# A nanobody against a MarR family transcriptional regulator

The site on this MarR family transcriptional regulator posed a problem of mixed chemistry. It combined a strand bearing lysines, a polar loop, and helices with hydrophobic patches. A nanobody had to cover those patches while replacing the hydrogen bonds that nearby polar groups would otherwise make with water.

The target sequence was: MKELKLKRVYLPAAATDGYRILVDRLWPRGLKKEEAAIDLWDKQLAPSTELRKWFAHVPDRFPEFARRYAAELRGNAALAGLAAELGRHEVVTLLFSARDEQHNNAVVLAQVLHDVLAK

The starting nanobody was: DVQLVESGGGLVQAGGSLRLSCAASGFNFNNGGHYWGRQAPGKGREWVSDIQGTRYEAYYASSVKGRFTISRDNAKNTLYLQMNNLKPEDTALYYCVKFHWRRLEARMVWGQGTQVTVSS

Here is the predicted structure of the unmutated complex.
């Protein structure tokens, strides 16, 4: 993998997205699966339902959300599998539905994957 | 080529102040968000502060709120972290992260970090 990108899932798919991975637990509202152009839906690594509901996209909660979600990821056996899948593609785009581009699960996952792949 | 370079770290006594800088090259700060993270030895990475691109709203971890101030200078393409009333637990490698927006997508760019050591 040479490039890891982040993109709102509702924005149009482009060839420059490369391998497209949805990282939300719930399917995005109003998005038809046949039109989404998603290569992998990795809900196994999405935040737990309890953590997602607690966070509720409140920006002031993001530091604690990030700490707790990173801990969930480190304890999740599927993390190594996703990192290996990323290594098979030159460009990977993590897709998320949240409106806040900076305070969302994809940002935390990208940081964790960056650390794993740097080893 | 897109680069972030942090500076301004060093050794400081508890209660002191430091100002960190993160200089960007290869892109503009016009849009997107920026944040500071830190990593103490043997600890996981910690989100410290960020600043929103469009409204300049700033957010802080509770452990630094009231002591740290994030800011940016778009003309100099530089992100700042003013750290006041430093405590030994603030000792860490501080790094900046930039969301580099190109059209409808973002890339995260990571700096190498600058060491801050706070002695008691």
């Amino acid at each position: 993998m040479k490039e890891l990108k982040l993109k709102r899932v509702y924005l149009p798919a482009a060839a420059t997205d490369g391998y497209r991975i949805l990282v939300d637990r719930l399917w995005p509202r109003g998005l038809k699966k046949e039109e989404a152009a998603i290569d992998l839906w990795d809900k196994q690594l999405a935040p737990s339902t309890e953590l997602r509901k607690w966070f509720a996209h409140v920006p002031d909660r993001f530091p604690e959300f990030a700490r707790r979600y990173a801990a969930e990821l480190r304890g999740n056996a599927a993390l190594a599998g996703l990192a290996a899948e990323l290594g098979r593609h030159e460009v990977v785009t993590l897709l998320f539905s949240a409106r806040d581009e900076q305070h969302n699960n994809a940002v935390v996952l990208a940081q964790v994957l960056h650390d794993v792949l740097a080893k | 080529d897109v680069q972030l370079v942090e500076s301004g770290g060093g050794l400081v006594q508890a209660g002191g102040s430091l100002r960190l800088s993160c200089a960007a090259s290869g892109f503009n700060f016009n849009n997107g968000g920026h944040y500071w993270g830190r990593q103490a030895p043997g600890k996981g990475r910690e989100w410290v502060s960020d600043i929103q691109g469009t409204r300049y709203e700033a957010y802080y971890a509770s452990s630094v709120k009231g002591r740290f101030t994030i800011s940016r200078d778009n003309a100099k393409n530089t992100l700042y972290l003013q750290m006041n009333n430093l405590k030994p637990e603030d000792t860490a490698l501080y790094y900046c992260v930039k969301f580099h927006w190109r059209r409808l997508e973002a890339r995260m760019v990571w700096g190498q970090g600058t060491q801050v050591t706070v002695s008691s």

Every structure and every gain or loss in binding came from computation, with nothing measured. Numbering runs sequentially along each chain, not by an antibody scheme. Edited residues always belong to the nanobody, and their contact partners to the target.

## The polar loop and the strand edge

The first design combined G33A, Q52N and M108L. In CDR1, the Gly33 backbone had hydrogen-bonded to target Gln102. In CDR2, Gln52 had bonded to Gln102 and His103, and in CDR3, Met108 had rested against Leu6 and Val107. The design ranked far worse than the start. No reliable pose emerged, and no single edit could be blamed.

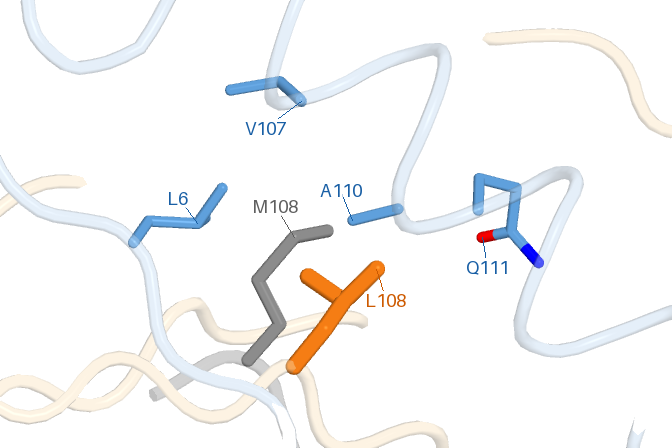
M108L is laid onto the earlier pose near target Leu6 and Val107, with the old side chain gray, the new one orange and target residues blue. These views use one predicted model apiece and draw its polar contacts as dashes; a bond that most other predictions lack is treated as absent in the text.

Next came G32K and A106S. Gly32 in CDR1 had grazed target Gln102, while Ala106 in CDR3 had bonded backbone to backbone with Leu6. This design came out far ahead in the prediction, and both edits were carried forward. Lys32 and Ser106 made the same contacts as before, which left the gain unexplained.

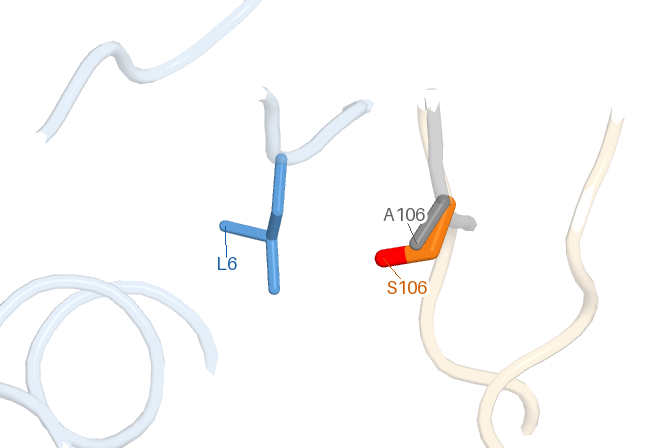
A106S is shown beside target Leu6.

On that new base, G33A was joined by L104D and R107F in CDR3. Gly33 had bonded to target Gln102, Leu104 had leaned on Leu11, and Arg107 had formed a salt bridge with Glu3. The result ranked far worse and could not be placed with confidence. Any of these contacts might have suffered.

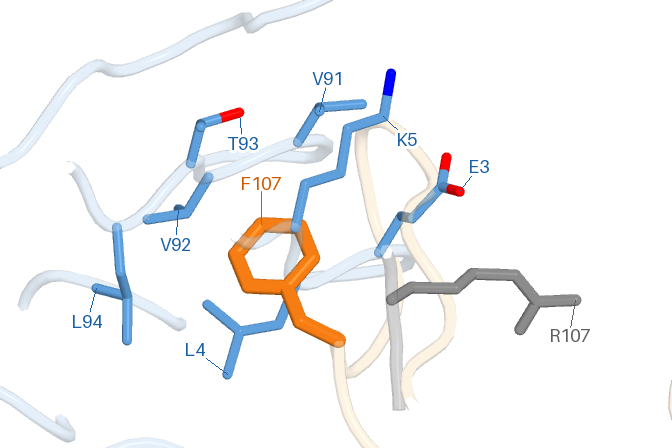
R107F is laid onto the earlier pose near target Glu3, Leu4 and Lys5.

Another design carried Q52N, R102E and M108L. Gln52 had bonded to target His103, CDR3's Arg102 had paired with Glu3, and Met108 had covered Leu6 and Val107. It fell far behind the best design so far, without a dependable pose. Repulsion from Glu3 was conceivable, but the charge reversal was not tested alone.

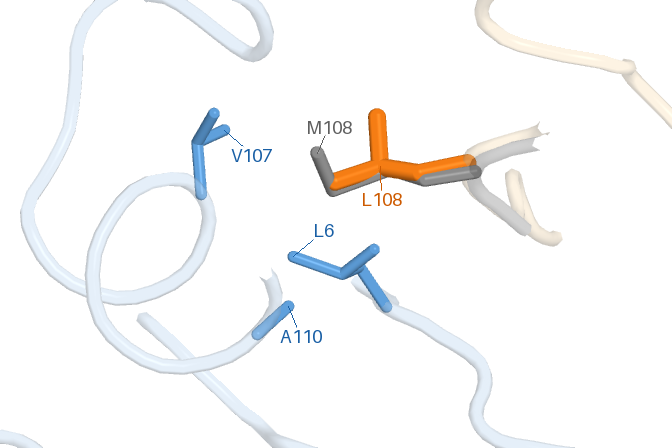
M108L appears with target Leu6, Val107 and Ala110.

## The hydrophobic patch

G33S, F99L and R107F followed. Phe99 in CDR3 had lain against target Gln102 and Val107, while Gly33 had held Gln102 and Arg107 had held Glu3. The prediction put this design far behind. Its placement was uncertain, so the contacts offered no explanation.

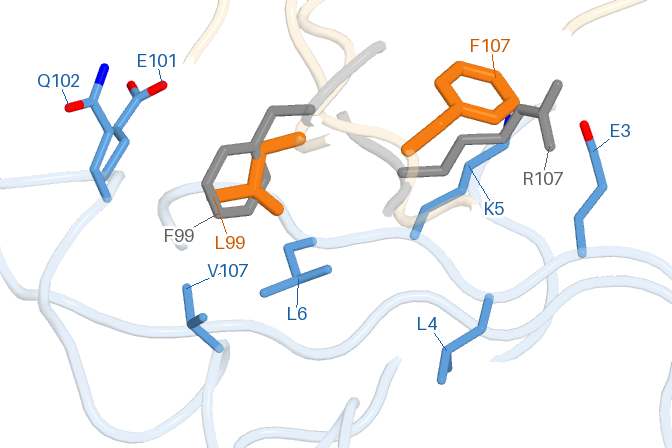
F99L and R107F are shown with target residues including Glu3, Gln102 and Val107.

Then G33A and M108L were paired, editing the glycine at target Gln102 and the methionine over Leu6 and Val107. The pair ranked far worse, with no trustworthy pose. Alanine restricts the backbone more than glycine, and leucine is less pliable than methionine, so either might have fitted poorly in this background.

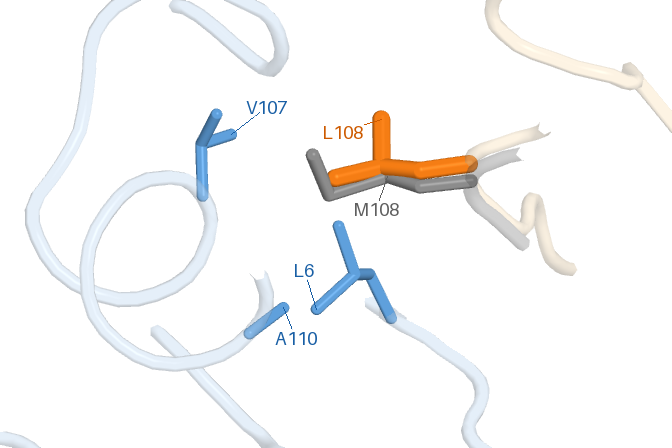
M108L is drawn among target Leu6, Val107 and Ala110.

## CDR3 along the charged strand

A58T and E105A came together. Ala58 in CDR2 had made no lasting contact, whereas Glu105 in CDR3 had lain along target Lys5 and Lys7, forming a salt bridge with Lys5 but sitting near the like-charged Asp17. The design came out far behind, its pose unresolved. Removing the salt bridge may have hurt in this setting.

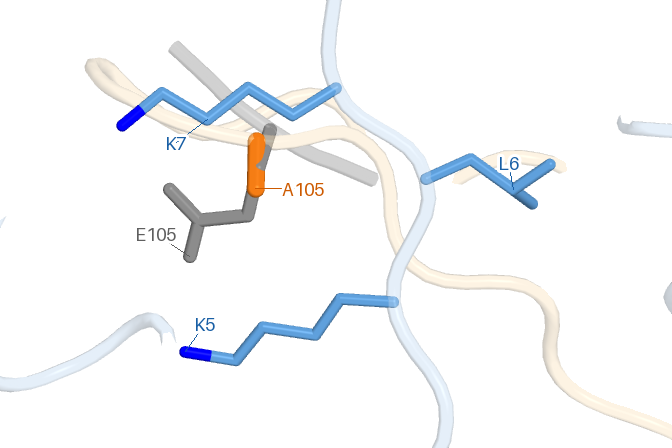
E105A is shown against target Lys5, Leu6 and Lys7.

The next design grouped G33A, Q52N and E105A, at residues that had engaged target Gln102, His103 and the strand lysines, respectively. It ranked far worse. With no reliable pose, effects at the loop and the strand could not be separated.

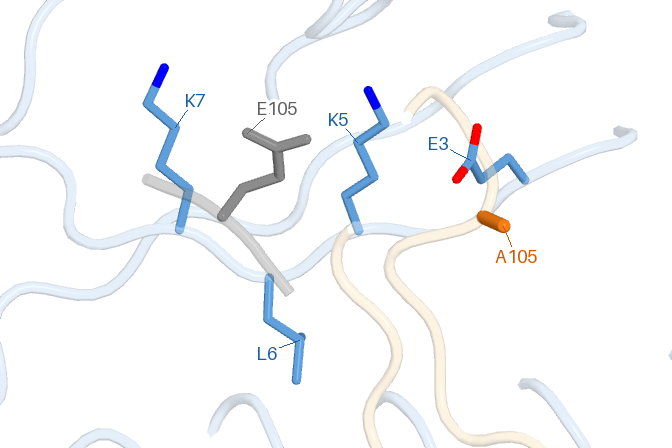
E105A is laid onto the earlier pose beside target Lys5 and Lys7.

G33A and R107F were then tried as a pair, altering the glycine bonded to target Gln102 and the arginine bridged to Glu3. This design trailed the best design so far by a wide margin. It settled into no clear position, and the cause stayed open.

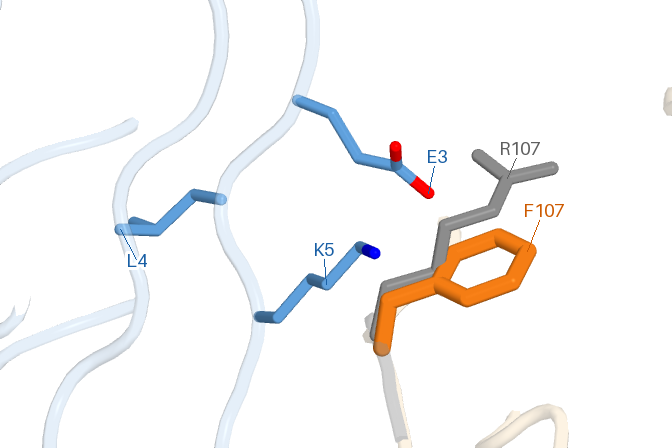
R107F is shown near target Glu3, Leu4 and Lys5.

R102N, R103S and L104V changed consecutive CDR3 residues. Arg102 had paired with target Glu3, Arg103 had lacked a regular partner, and Leu104 had touched Leu11. This design landed far behind in the prediction. Asn102 and Ser103 found no lasting partners, and Val104 only brushed Lys7 and Leu11. The nanobody's Gln52 let go of target His103, and its Glu105 left Lys7 and sat near Glu3. The cost was probably spread across the interface.

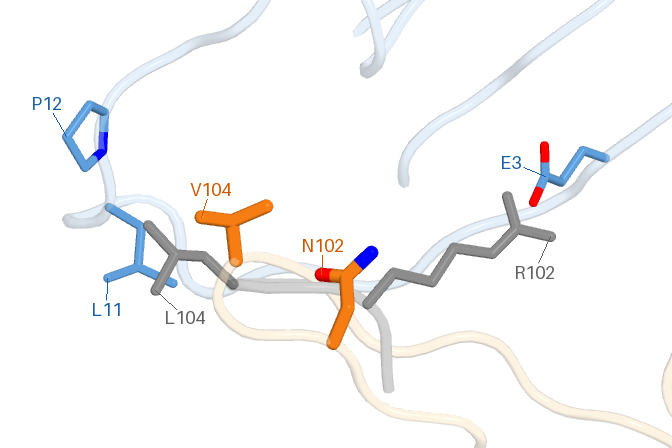
L104V and R102N appear with target Glu3, Leu11 and Pro12.

D50E, F99L and L104Y came next. Asp50 in CDR2 had hydrogen-bonded to target His103, Phe99 had covered Gln102 and Val107, and Leu104 had met Leu11. The combination ranked far worse. Its pose was too uncertain to show which change in size mattered.

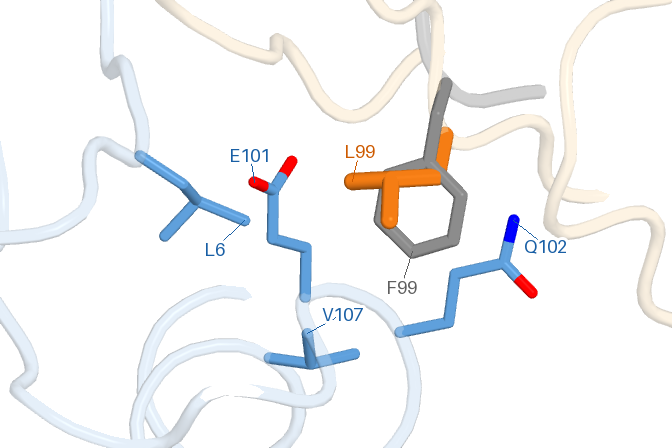
F99L is drawn among target Leu6, Glu101, Gln102 and Val107.

Another design paired F99L with E105S, replacing the ring against target Gln102 and Val107 and the acid bridged to Lys5. It came out far behind, with no dependable placement. Lost packing or a shift in the loop's charge might have been responsible.

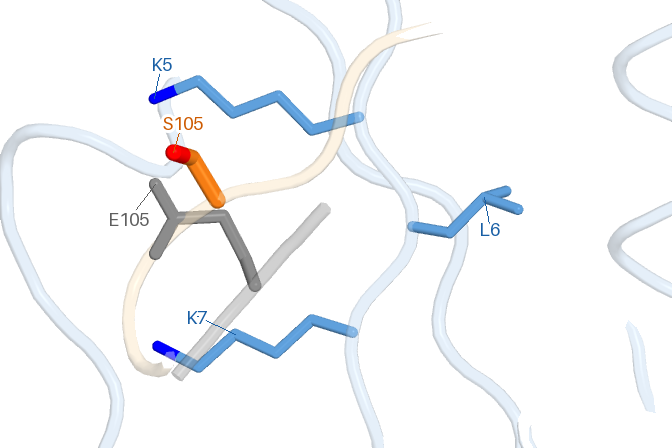
E105S is shown beside target Lys5, Leu6 and Lys7.

Then F99L and E105S were combined with R107F, which also replaced the arginine paired with target Glu3. This design ranked far better, and all three edits were kept. Leu99 lightly touched Leu6, Glu101, Gln102 and Val107, Ser105 lay along Lys5 and Lys7, and Phe107 grazed Glu3 and Leu4. Elsewhere, the nanobody's Tyr35 gained packing against target Phe62 and Gln102, and its Asp50 bonded to Gln102, although its Trp47 left Pro63 and its Gln52 lost the bond to His103.

Only R107F separated this design from the previous one, so it made the difference in this background, despite appearing in earlier designs that fell behind. Perhaps removing Glu105 and Arg107 together preserved the loop's charge balance, whereas removing just one did not.

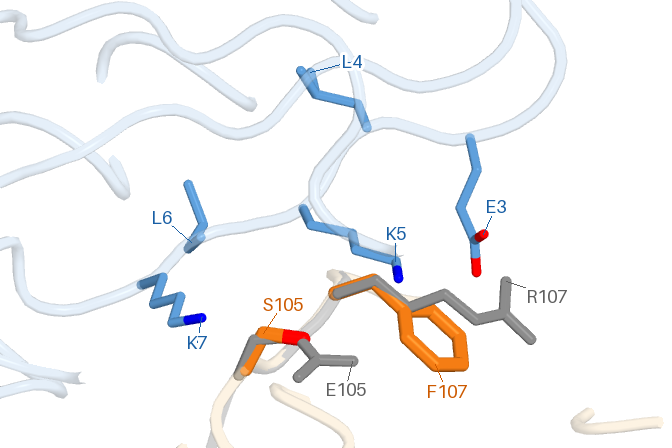
E105S and R107F are shown along target residues Glu3 to Lys7.

## The helix face and the rim of the polar loop

Y56G, R102E and M108L were made on that base. Tyr56 in CDR2 had lacked a regular partner, Arg102 had paired with target Glu3, and Met108 had covered Leu6, Val107 and Ala110. The design came out ahead and became the best design so far. Neither Gly56 nor Glu102 held a lasting contact, and Leu108 kept only Ala110. The nanobody's Gln52 regained its bond to target His103, which may have helped, but no single edit could be credited.

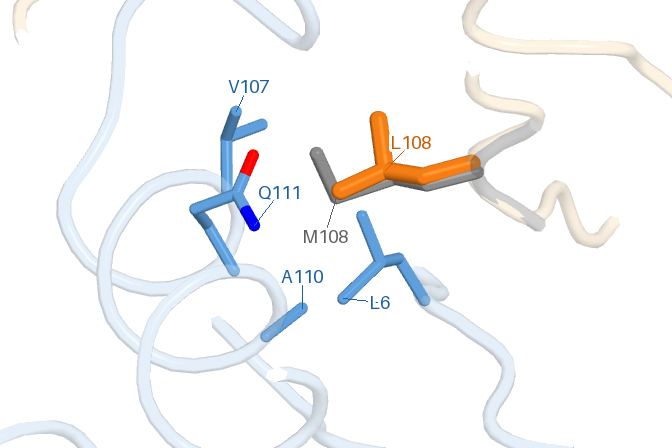
M108L appears with target Leu6, Val107, Ala110 and Gln111.

N31V, G33A and Q52N followed. Asn31 in CDR1 had made no lasting contact, Gly33 had bonded to target Gln102, and Gln52 had rested on Gln102 while bonding to His103. The ranking stayed about level, and the edits were not kept. Val31 found no partner, Ala33 pressed against Gln102, and Asn52 bonded to it. The nanobody's Lys32 gained a salt bridge with target Glu101, possibly offsetting the contacts lost by its Ile51, Trp101 and Leu108.

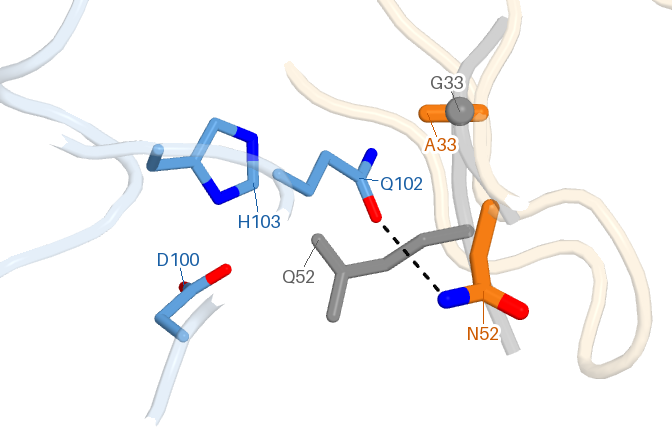
Q52N and G33A are shown with target Asp100, Gln102 and His103.

A further design carried just N31V and Q52N, editing the unengaged asparagine and the glutamine spanning target Gln102 and His103. It roughly tied with the best design so far, which stayed in place. Val31 remained free, and Asn52 bonded to Gln102 instead of His103, apparently an even trade in this pair.

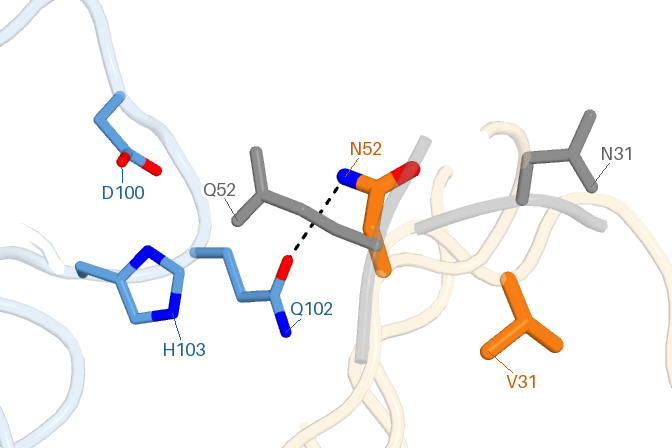
Q52N and N31V are drawn with target Asp100, Gln102 and His103.

Next were N30R, H34S and L104D. In CDR1, Asn30 had lacked a partner and His34 had grazed target Gln102, while CDR3's Leu104 had brushed Lys7, Leu11 and Pro12. The prediction placed this design far behind. Arg30 stayed unengaged and Ser34 still grazed Gln102. Asp104 formed a salt bridge with Lys7 but sat near Asp17. That repulsion may have contributed, as may the loss of the nanobody's Tyr35 packing and its Asp50 bond to Gln102.

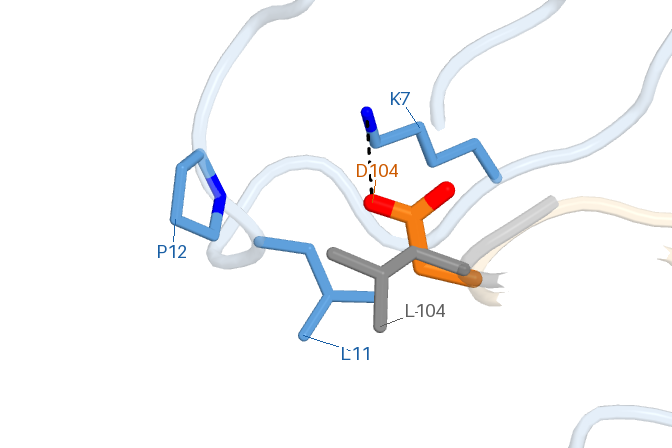
L104D is shown beside target Lys7, Leu11 and Pro12.

G33A and Q52N were also paired, changing the glycine bonded to target Gln102 and the glutamine bonded to His103. This design ranked worse. Ala33 lay against Gln102 without the backbone bond, and Asn52 bonded to Gln102. The lost bonds may have mattered, but the contacts did not explain why the same pair had held level alongside N31V.

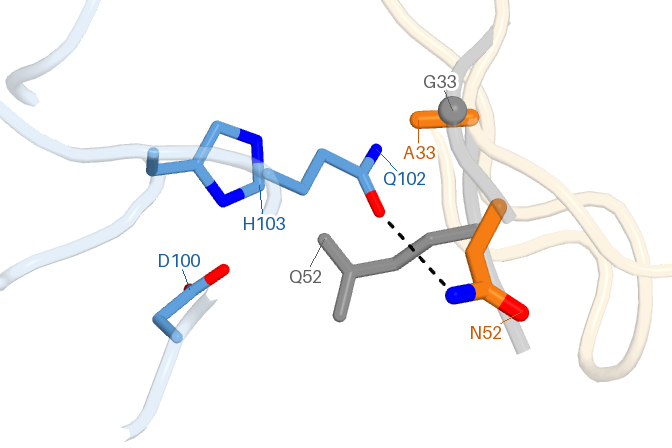
Q52N and G33A appear near target Asp100, Gln102 and His103.

## The whole interface

The best design overall carried G32K, Y56G, F99L, R102E, E105S, A106S, R107F and M108L. It ranked far better than the start, with a confidently predicted interface.

Its sequence was: DVQLVESGGGLVQAGGSLRLSCAASGFNFNNKGHYWGRQAPGKGREWVSDIQGTRGEAYYASSVKGRFTISRDNAKNTLYLQMNNLKPEDTALYYCVKLHWERLSSFLVWGQGTQVTVSS

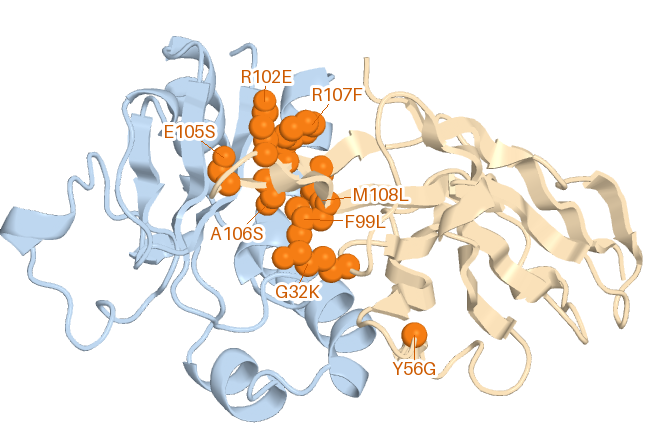
The final complex is shown with the target pale blue, the nanobody pale orange, and side chains that differ from the start as orange spheres.

The predictions favored a hydrogen-bond network around target Gln102 and His103, supplied by the nanobody's Gly33 and Ile51 backbones and its polar Tyr35, Asp50 and Gln52. Over the helices, the favored design kept large side chains that were never varied: Trp47 on target Phe62 and Val107, Tyr59 on Pro59, Trp110 on Gln111 and His114, and Arg45 paired with Asp115.

Along the strand, the predictions favored a backbone bond from nanobody Ser106 to target Leu6, flanked by a small neutral Ser105 and an aromatic Phe107, in company with leucines at 99 and 108. They gave no reason to replace Gly33 or shorten Gln52. They went against removing only one of the charges at 105 and 107, and against every design that replaced the hydrophobic Leu104, though those edits always came with others.